# Side-chain swaps in a minibinder against an SphA family protein

The target was an SphA family protein from Chromatiaceae.

Target sequence: SAGAYLPYVWISAQATLDTPLGTVRRRDSTSGIGDLTLIPALLAWESGFWQFNALLPVYAPTGEYQAGRIANPGLNYWTFDPTLGASYNHDKIGFNAALHGGVSFNTENGETDYRSGSLVHLEASVQQLLPVGPGFLGIGAEAFSLEQITADRGSGARLGEFKGRTAGIGPVLSYILPRGKQTLVAELRWLPELDVSRRLKGDYVWLKLAYQF

Starting binder: GELIIGVQRMEFNITIKYEGGKITEVSVSNDMDDDDVDLEINLDTDDPELIERLEKELVLVAQQVVGKLQRPHL

This is the structural model for those sequences.
Amino acid sequence: SAGAYLPYVWISAQATLDTPLGTVRRRDSTSGIGDLTLIPALLAWESGFWQFNALLPVYAPTGEYQAGRIANPGLNYWTFDPTLGASYNHDKIGFNAALHGGVSFNTENGETDYRSGSLVHLEASVQQLLPVGPGFLGIGAEAFSLEQITADRGSGARLGEFKGRTAGIGPVLSYILPRGKQTLVAELRWLPELDVSRRLKGDYVWLKLAYQF
Amino acid sequence: GELIIGVQRMEFNITIKYEGGKITEVSVSNDMDDDDVDLEINLDTDDPELIERLEKELVLVAQQVVGKLQRPHL
């Protein structure tokens, strides 16, 4: 299958330079449509209760960006994120678990001479499905982590390597509606970042609408 | 096929310690001041070139922090 991902980004940022002479503090905020992500699902296959997939999310620099601002909805570079996944779905119990992992590779932001280093990431989720109406309600959670594994580069990498990490966990709610050969899925996730080093800290609310046939 | 839409909300404070012409520490937190203006300068100097250079350094350093990819998971 294939998919698309479009965020609306809300950023409120403050930066403070603390020197022996005193401080300089700058505040900037923005909201807008962020970078479009295209998700071609390259391969998918099943064996019993297990499903496996390989996908290549591509983040395009389509969001608004202005060099010189602290807060921008877009990042002004491409990201290629080869990812593998495995899930376990027990039809009779209604238990689902999934694990995805991948590595993100970034191109240069030519306006700032900056290349963000590569990231490894893992996502794990569990859900319990309950029959509700004509479909199934899923209740569960997703944990995630990412870690930068190569250095930031370029003259815009003024902090040097500055490798960061993020981890968090949040609730997942879904509804799965089988319709003959077709399946409709709605999924709502709230993903707060709970442990962050050398990266922005925030949270995400995502609504996925999926159609499978 | 699938479509994912949503809201990404980020609030953060970047604190940069700058000593001897070098950055010595950087921390990122979500301790935002609610009432601050867009630019606040409290420096014990009248030198306009130094003030401008420190403002520029603040923005350039902050841009590295904010430029990292924030959405690598599905």

All structures were computed, and every outcome came from comparing predicted interfaces rather than from measurement.

## N42D/L60E

The first candidate, N42D/L60E, was predicted to be harmless, and the starting binder remained the baseline. Binder residue 42 kept its backbone hydrogen bond with target Thr23. In the binder's helix, Glu60 replaced leucine's packing against target Arg158 with a salt bridge, apparently an even trade.

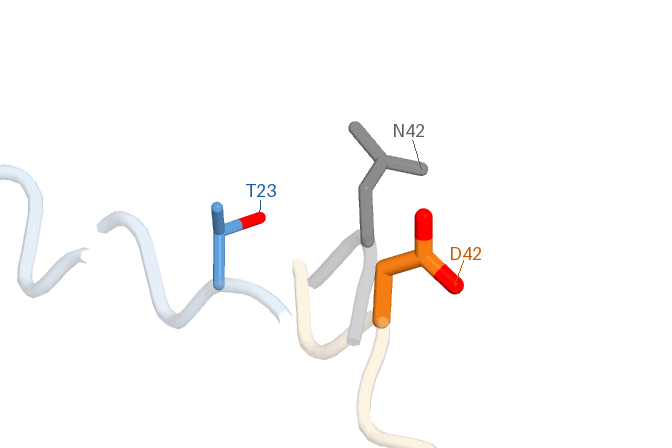
N42D beside target Thr23, with the old side chain gray, the new one orange and the target blue. The close-ups each come from a single predicted structure, whose polar contacts are dashed; the text counts only contacts that most of the models share.

## E2K/E11N/V61A

E2K/E11N/V61A left the modelled interaction about unchanged and was not kept. Lys2, on the binder's first strand, lost glutamate's salt bridge to target Lys208 and placed like charges together, so that bridge was probably dispensable. Binder residue 11 remained peripheral, while Ala61 kept target Leu159 but lost Arg158.

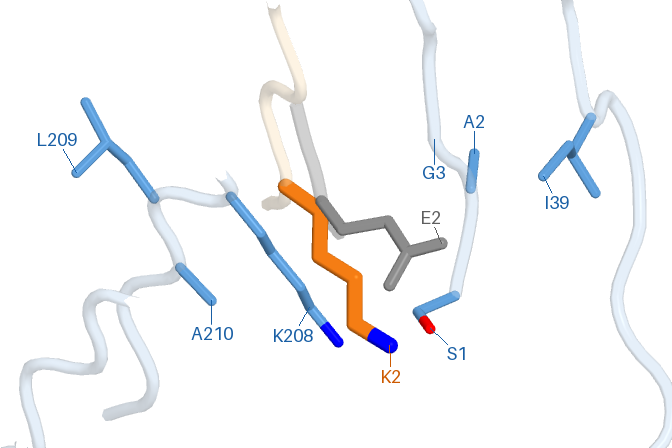
E2K among target Ala2, Ile39, Lys208 and Ala210.

## L3I/I41T/L43R

The L3I/I41T/L43R candidate underperformed in silico. Binder Leu43, on the third strand, had packed against target residues Leu21 through Val24, whereas arginine touched only Pro20 and Gly22. Binder Ile3 lost packing on target Ala4, and Thr41 made no lasting contact. Reduced nonpolar packing was a plausible cause, though no swap was isolated.

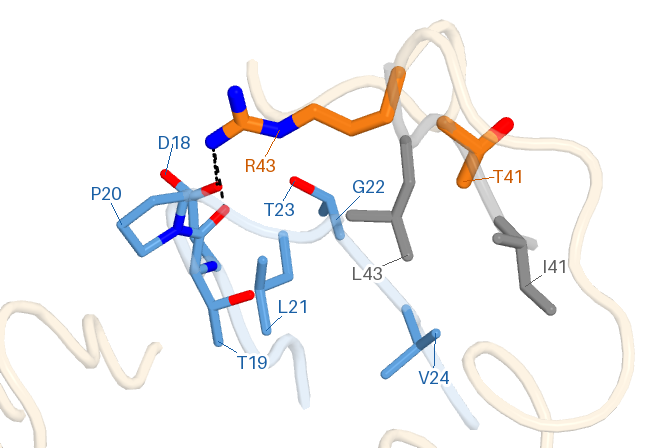
L43R and I41T beside target residues Asp18 through Val24.

## Q8D

Q8D was predicted to be harmless but was not adopted. On the binder's first strand, aspartate preserved the backbone bonds to target Tyr8 and Trp10, lost packing on Val9, and added hydrogen bonds to Tyr5 and Trp206. The extra bonds may only have repaid the cost of shielding a charge from water.

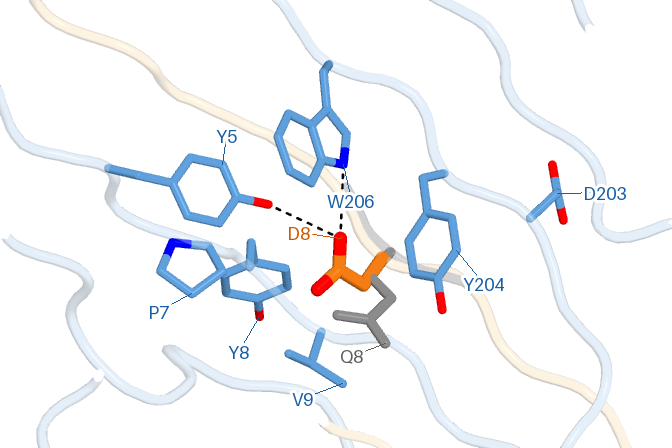
Q8D near target Tyr5, Tyr8, Val9 and Trp206.

## L43A

With L43A alone, the modelled interaction got weaker. Binder Ala43 only grazed target Leu21 and Gly22 and no longer reached Thr23 or Val24. Together with the arginine candidate, this suggested that the site needed a sizeable nonpolar side chain.

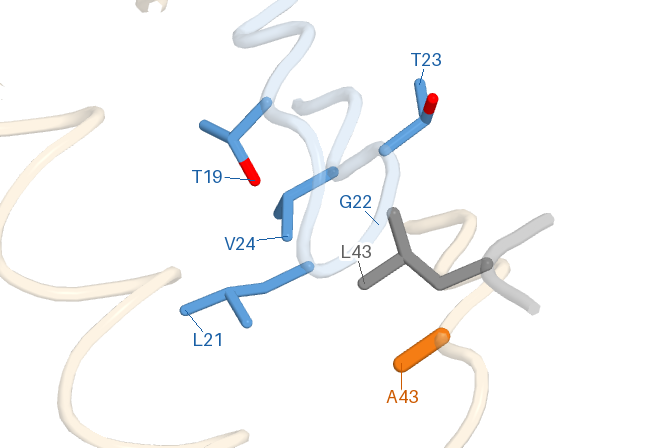
L43A opposite target Leu21, Gly22, Thr23 and Val24.

## D33K/L58W/Q70W

D33K/L58W/Q70W was predicted to be harmful. In a binder loop, Lys33 turned a salt bridge with target Arg25 into a like-charge encounter. Helical Leu58 had nestled against target Ala15 through Leu17 and Val24 through Arg26, but tryptophan retained only Ala15 and Arg26. Either change might have outweighed the new packing of binder Trp70 on target Leu75.

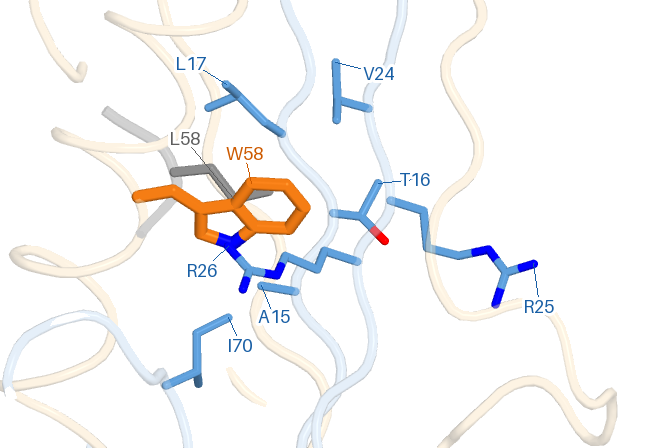
L58W among target Ala15, Leu17, Val24 and Arg26.

## E2F

The single swap E2F outperformed the baseline in silico and replaced it. Binder Phe2 kept the backbone bonds to target Ala2 and Ala4 and gave up the Lys208 salt bridge. It packed against target Ala2, Gly3, Ile39, Lys208 and Ala210. This largely nonpolar patch apparently suited an aromatic ring better than either charge.

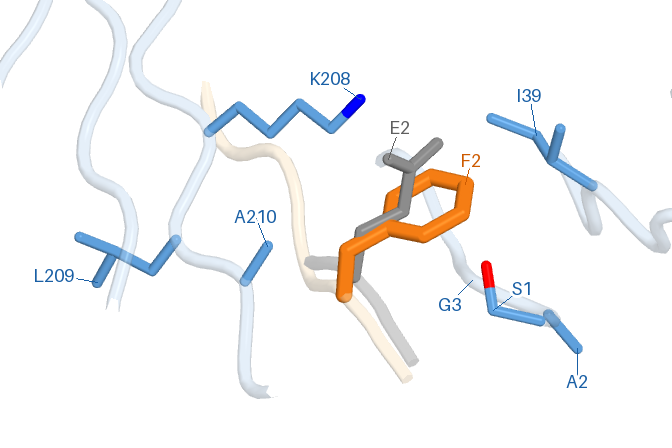
E2F among target Ala2, Gly3, Ile39, Lys208 and Ala210.

## I23E/V61W/L69Y

The modelled interaction became far weaker with I23E/V61W/L69Y. Binder Leu69, in the loop after the helix, had packed against target Tyr59, Thr79 and Leu119, with backbone bonds to Tyr77 and Arg199. Tyrosine lost all of these and met Gly202 instead, perhaps being too large for the site. Binder Trp61 gained no partners, and Glu23 lost isoleucine's marginal contacts. The swaps' separate costs remained unknown.

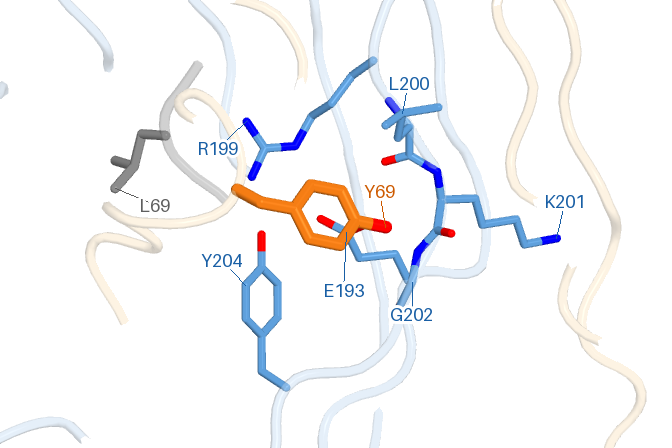
L69Y near target Arg199, Gly202 and Tyr204, with the old binder laid onto the new pose.

## L3W/V61Y/L74V

L3W/V61Y/L74V underperformed the baseline in silico. Binder Trp3 still touched target Ala4 but lost its backbone bond to Leu209, possibly loosening the strand pairing. At the binder's tail, Val74 exchanged target Tyr5 and Trp206 for Leu55. Binder Tyr61 added packing on target Leu17, which evidently did not rescue the combination.

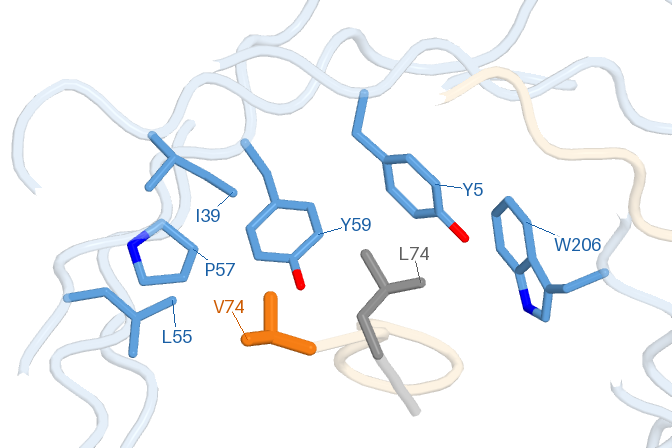
L74V near target Tyr5, Leu55 and Trp206.

## N42D

On its own, N42D made no appreciable difference in silico and was set aside. Binder residue 42 again held target Thr23 through its backbone, a bond that asparagine and aspartate could make equally well.

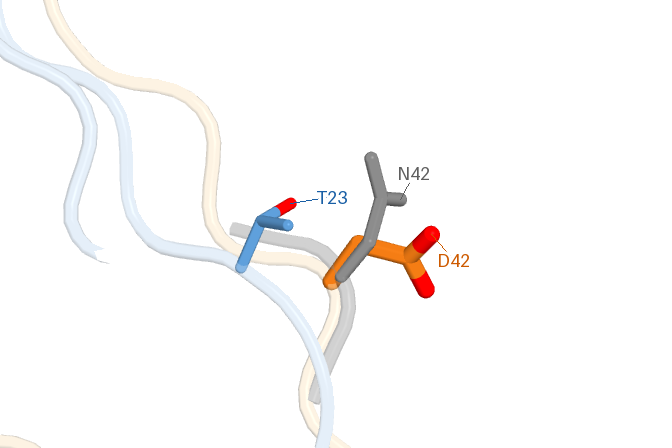
N42D next to target Thr23.

## G1E/E57H/Q64N

G1E/E57H/Q64N was predicted to be very harmful. In the binder's helix, the shorter Asn64 stayed against target Tyr114 and Leu159 but lost glutamine's hydrogen bond to Asp152. Binder His57 gave up a salt bridge with target Arg158, while Glu1 kept the backbone bond to Tyr211. These changes did not clearly explain so large a decline.

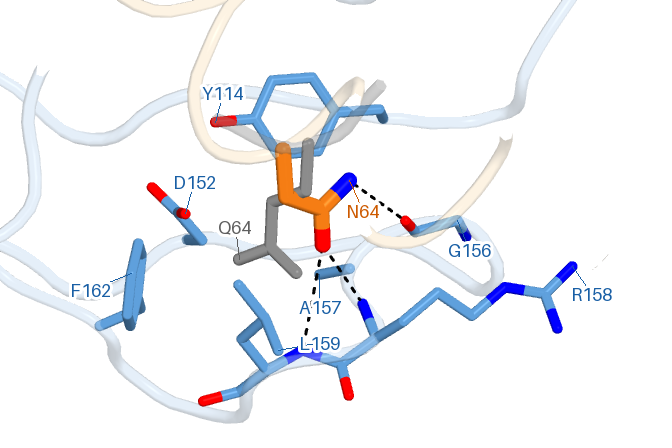
Q64N among target Tyr114, Asp152, Arg158 and Leu159.

## V7I

The modelled interaction held steady with V7I, and the baseline stayed. Binder Ile7 retained the backbone bond to target Val205 and packing on Trp10, though not packing on Val205. Both side chains favor strands, which probably made them interchangeable.

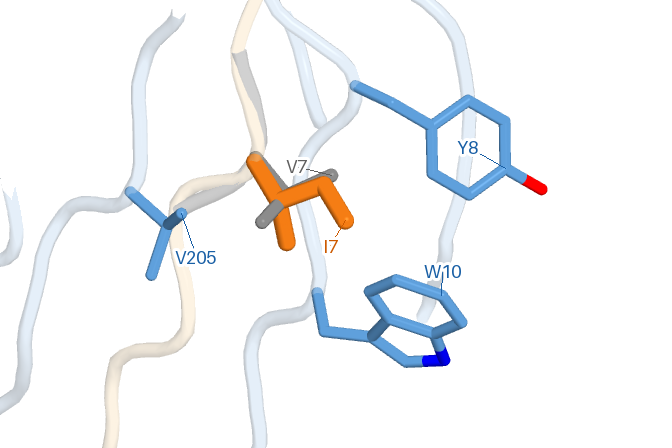
V7I beside target Tyr8, Trp10 and Val205.

## N30D/E57I/L60E

N30D/E57I/L60E strengthened the modelled interaction and became the baseline. The binder's salt bridge to target Arg158 moved along the helix from Glu57 to Glu60, leaving Ile57 lightly touching target Leu17. Binder Asp30 lost asparagine's packing on target Lys201. L60E had brought no gain in its earlier pairing, so the benefit may have come from the other swaps or the combination.

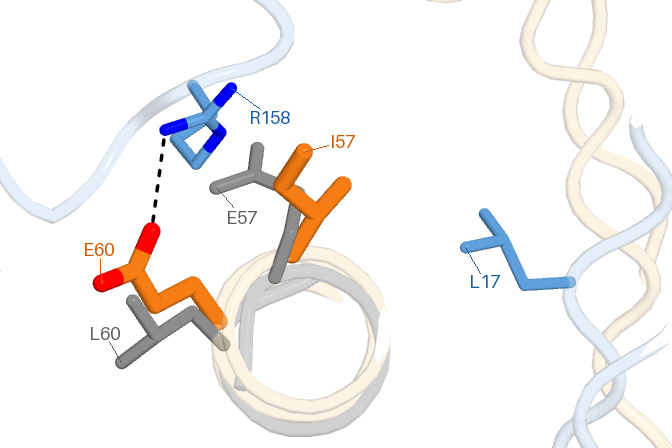
L60E and E57I near target Leu17 and Arg158.

## I5V/L58E/Q64K

The I5V/L58E/Q64K candidate underperformed by a wide margin in silico. Binder Glu58 and Lys64 formed salt bridges with target Arg26 and Asp152, respectively. However, Glu58 lost packing on target Thr16, Leu17 and Val24, and Lys64 left Tyr114 and Leu159. Binder Val5 kept its backbone bond to target Leu207. The new charge pairs probably could not compensate for the lost packing.

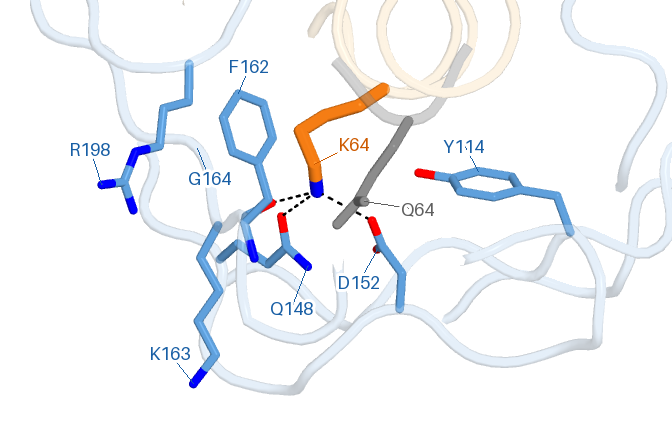
Q64K near target Tyr114, Asp152 and Phe162, with the old binder laid onto the new pose.

## Q64P/R71A

Q64P/R71A was predicted to be helpful and was carried forward. Binder Pro64 shed glutamine's hydrogen bonds and packed only on target Tyr114, so those bonds were not essential. In the binder's tail, Ala71 gave up salt bridges to target Asp81 and Glu123 and packed on Phe144 and Tyr204. Proline may have stabilized the turn near the helix end, or alanine may have spared the cost of burying a charge, but neither was tested alone.

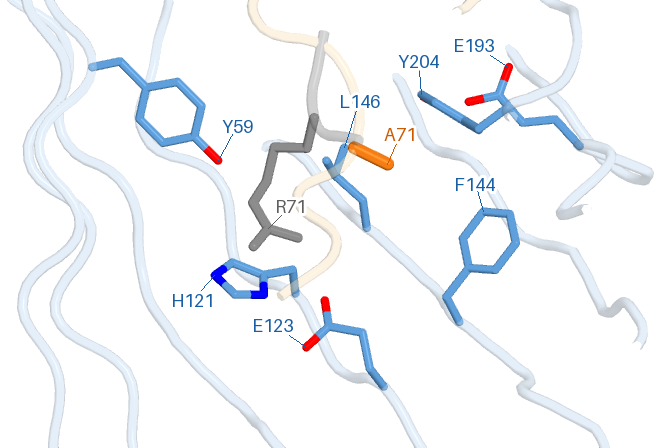
R71A among target Glu123, Phe144 and Tyr204.

## The resulting design

The best design combined E2F, N30D/E57I/L60E and Q64P/R71A. It far outperformed the starting binder in silico, with a confidently predicted interface.

Final binder: GFLIIGVQRMEFNITIKYEGGKITEVSVSDDMDDDDVDLEINLDTDDPELIERLEKILVEVAQPVVGKLQAPHL

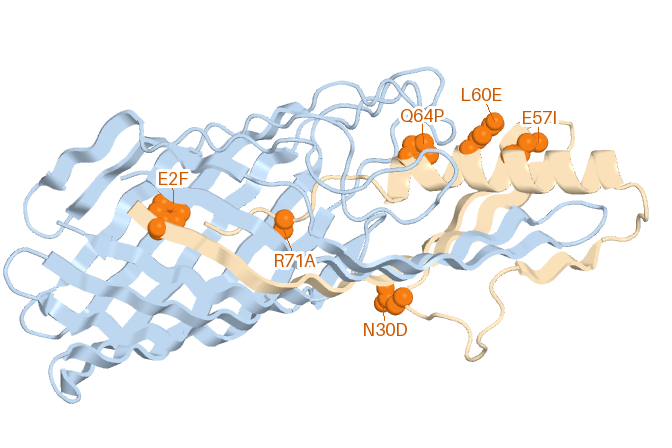
The final complex, with the target pale blue, the binder pale orange and the changed side chains as orange spheres.

## What the target wants from a binder

The predictions favored a long first binder strand, paired through its backbone with target residues 2 to 18 and 201 to 211. Along it, phenylalanine suited binder position 2, while positions 7 and 8 tolerated modest changes, as did 42 on the third strand.

Leucine was favored at binder position 43, against target Leu21 through Val24. Leucines at 58 and 69 also appeared important, although that evidence came from combined swaps. The best model placed acidic binder residues 33 and 60 opposite target Arg25 and Arg158, with Ile57 against target Leu17. It also paired Pro64 with a small Ala71, facing target Tyr114 and Phe144, respectively.

The predictions argued against shrinking binder Leu43 and, less directly, against charges at 43 or 58, lysine at 33, asparagine or lysine at 64, and large aromatics at 3, 58, 61 or 69. Overall, they favored well-fitted nonpolar packing and intact strand pairing over additional salt bridges.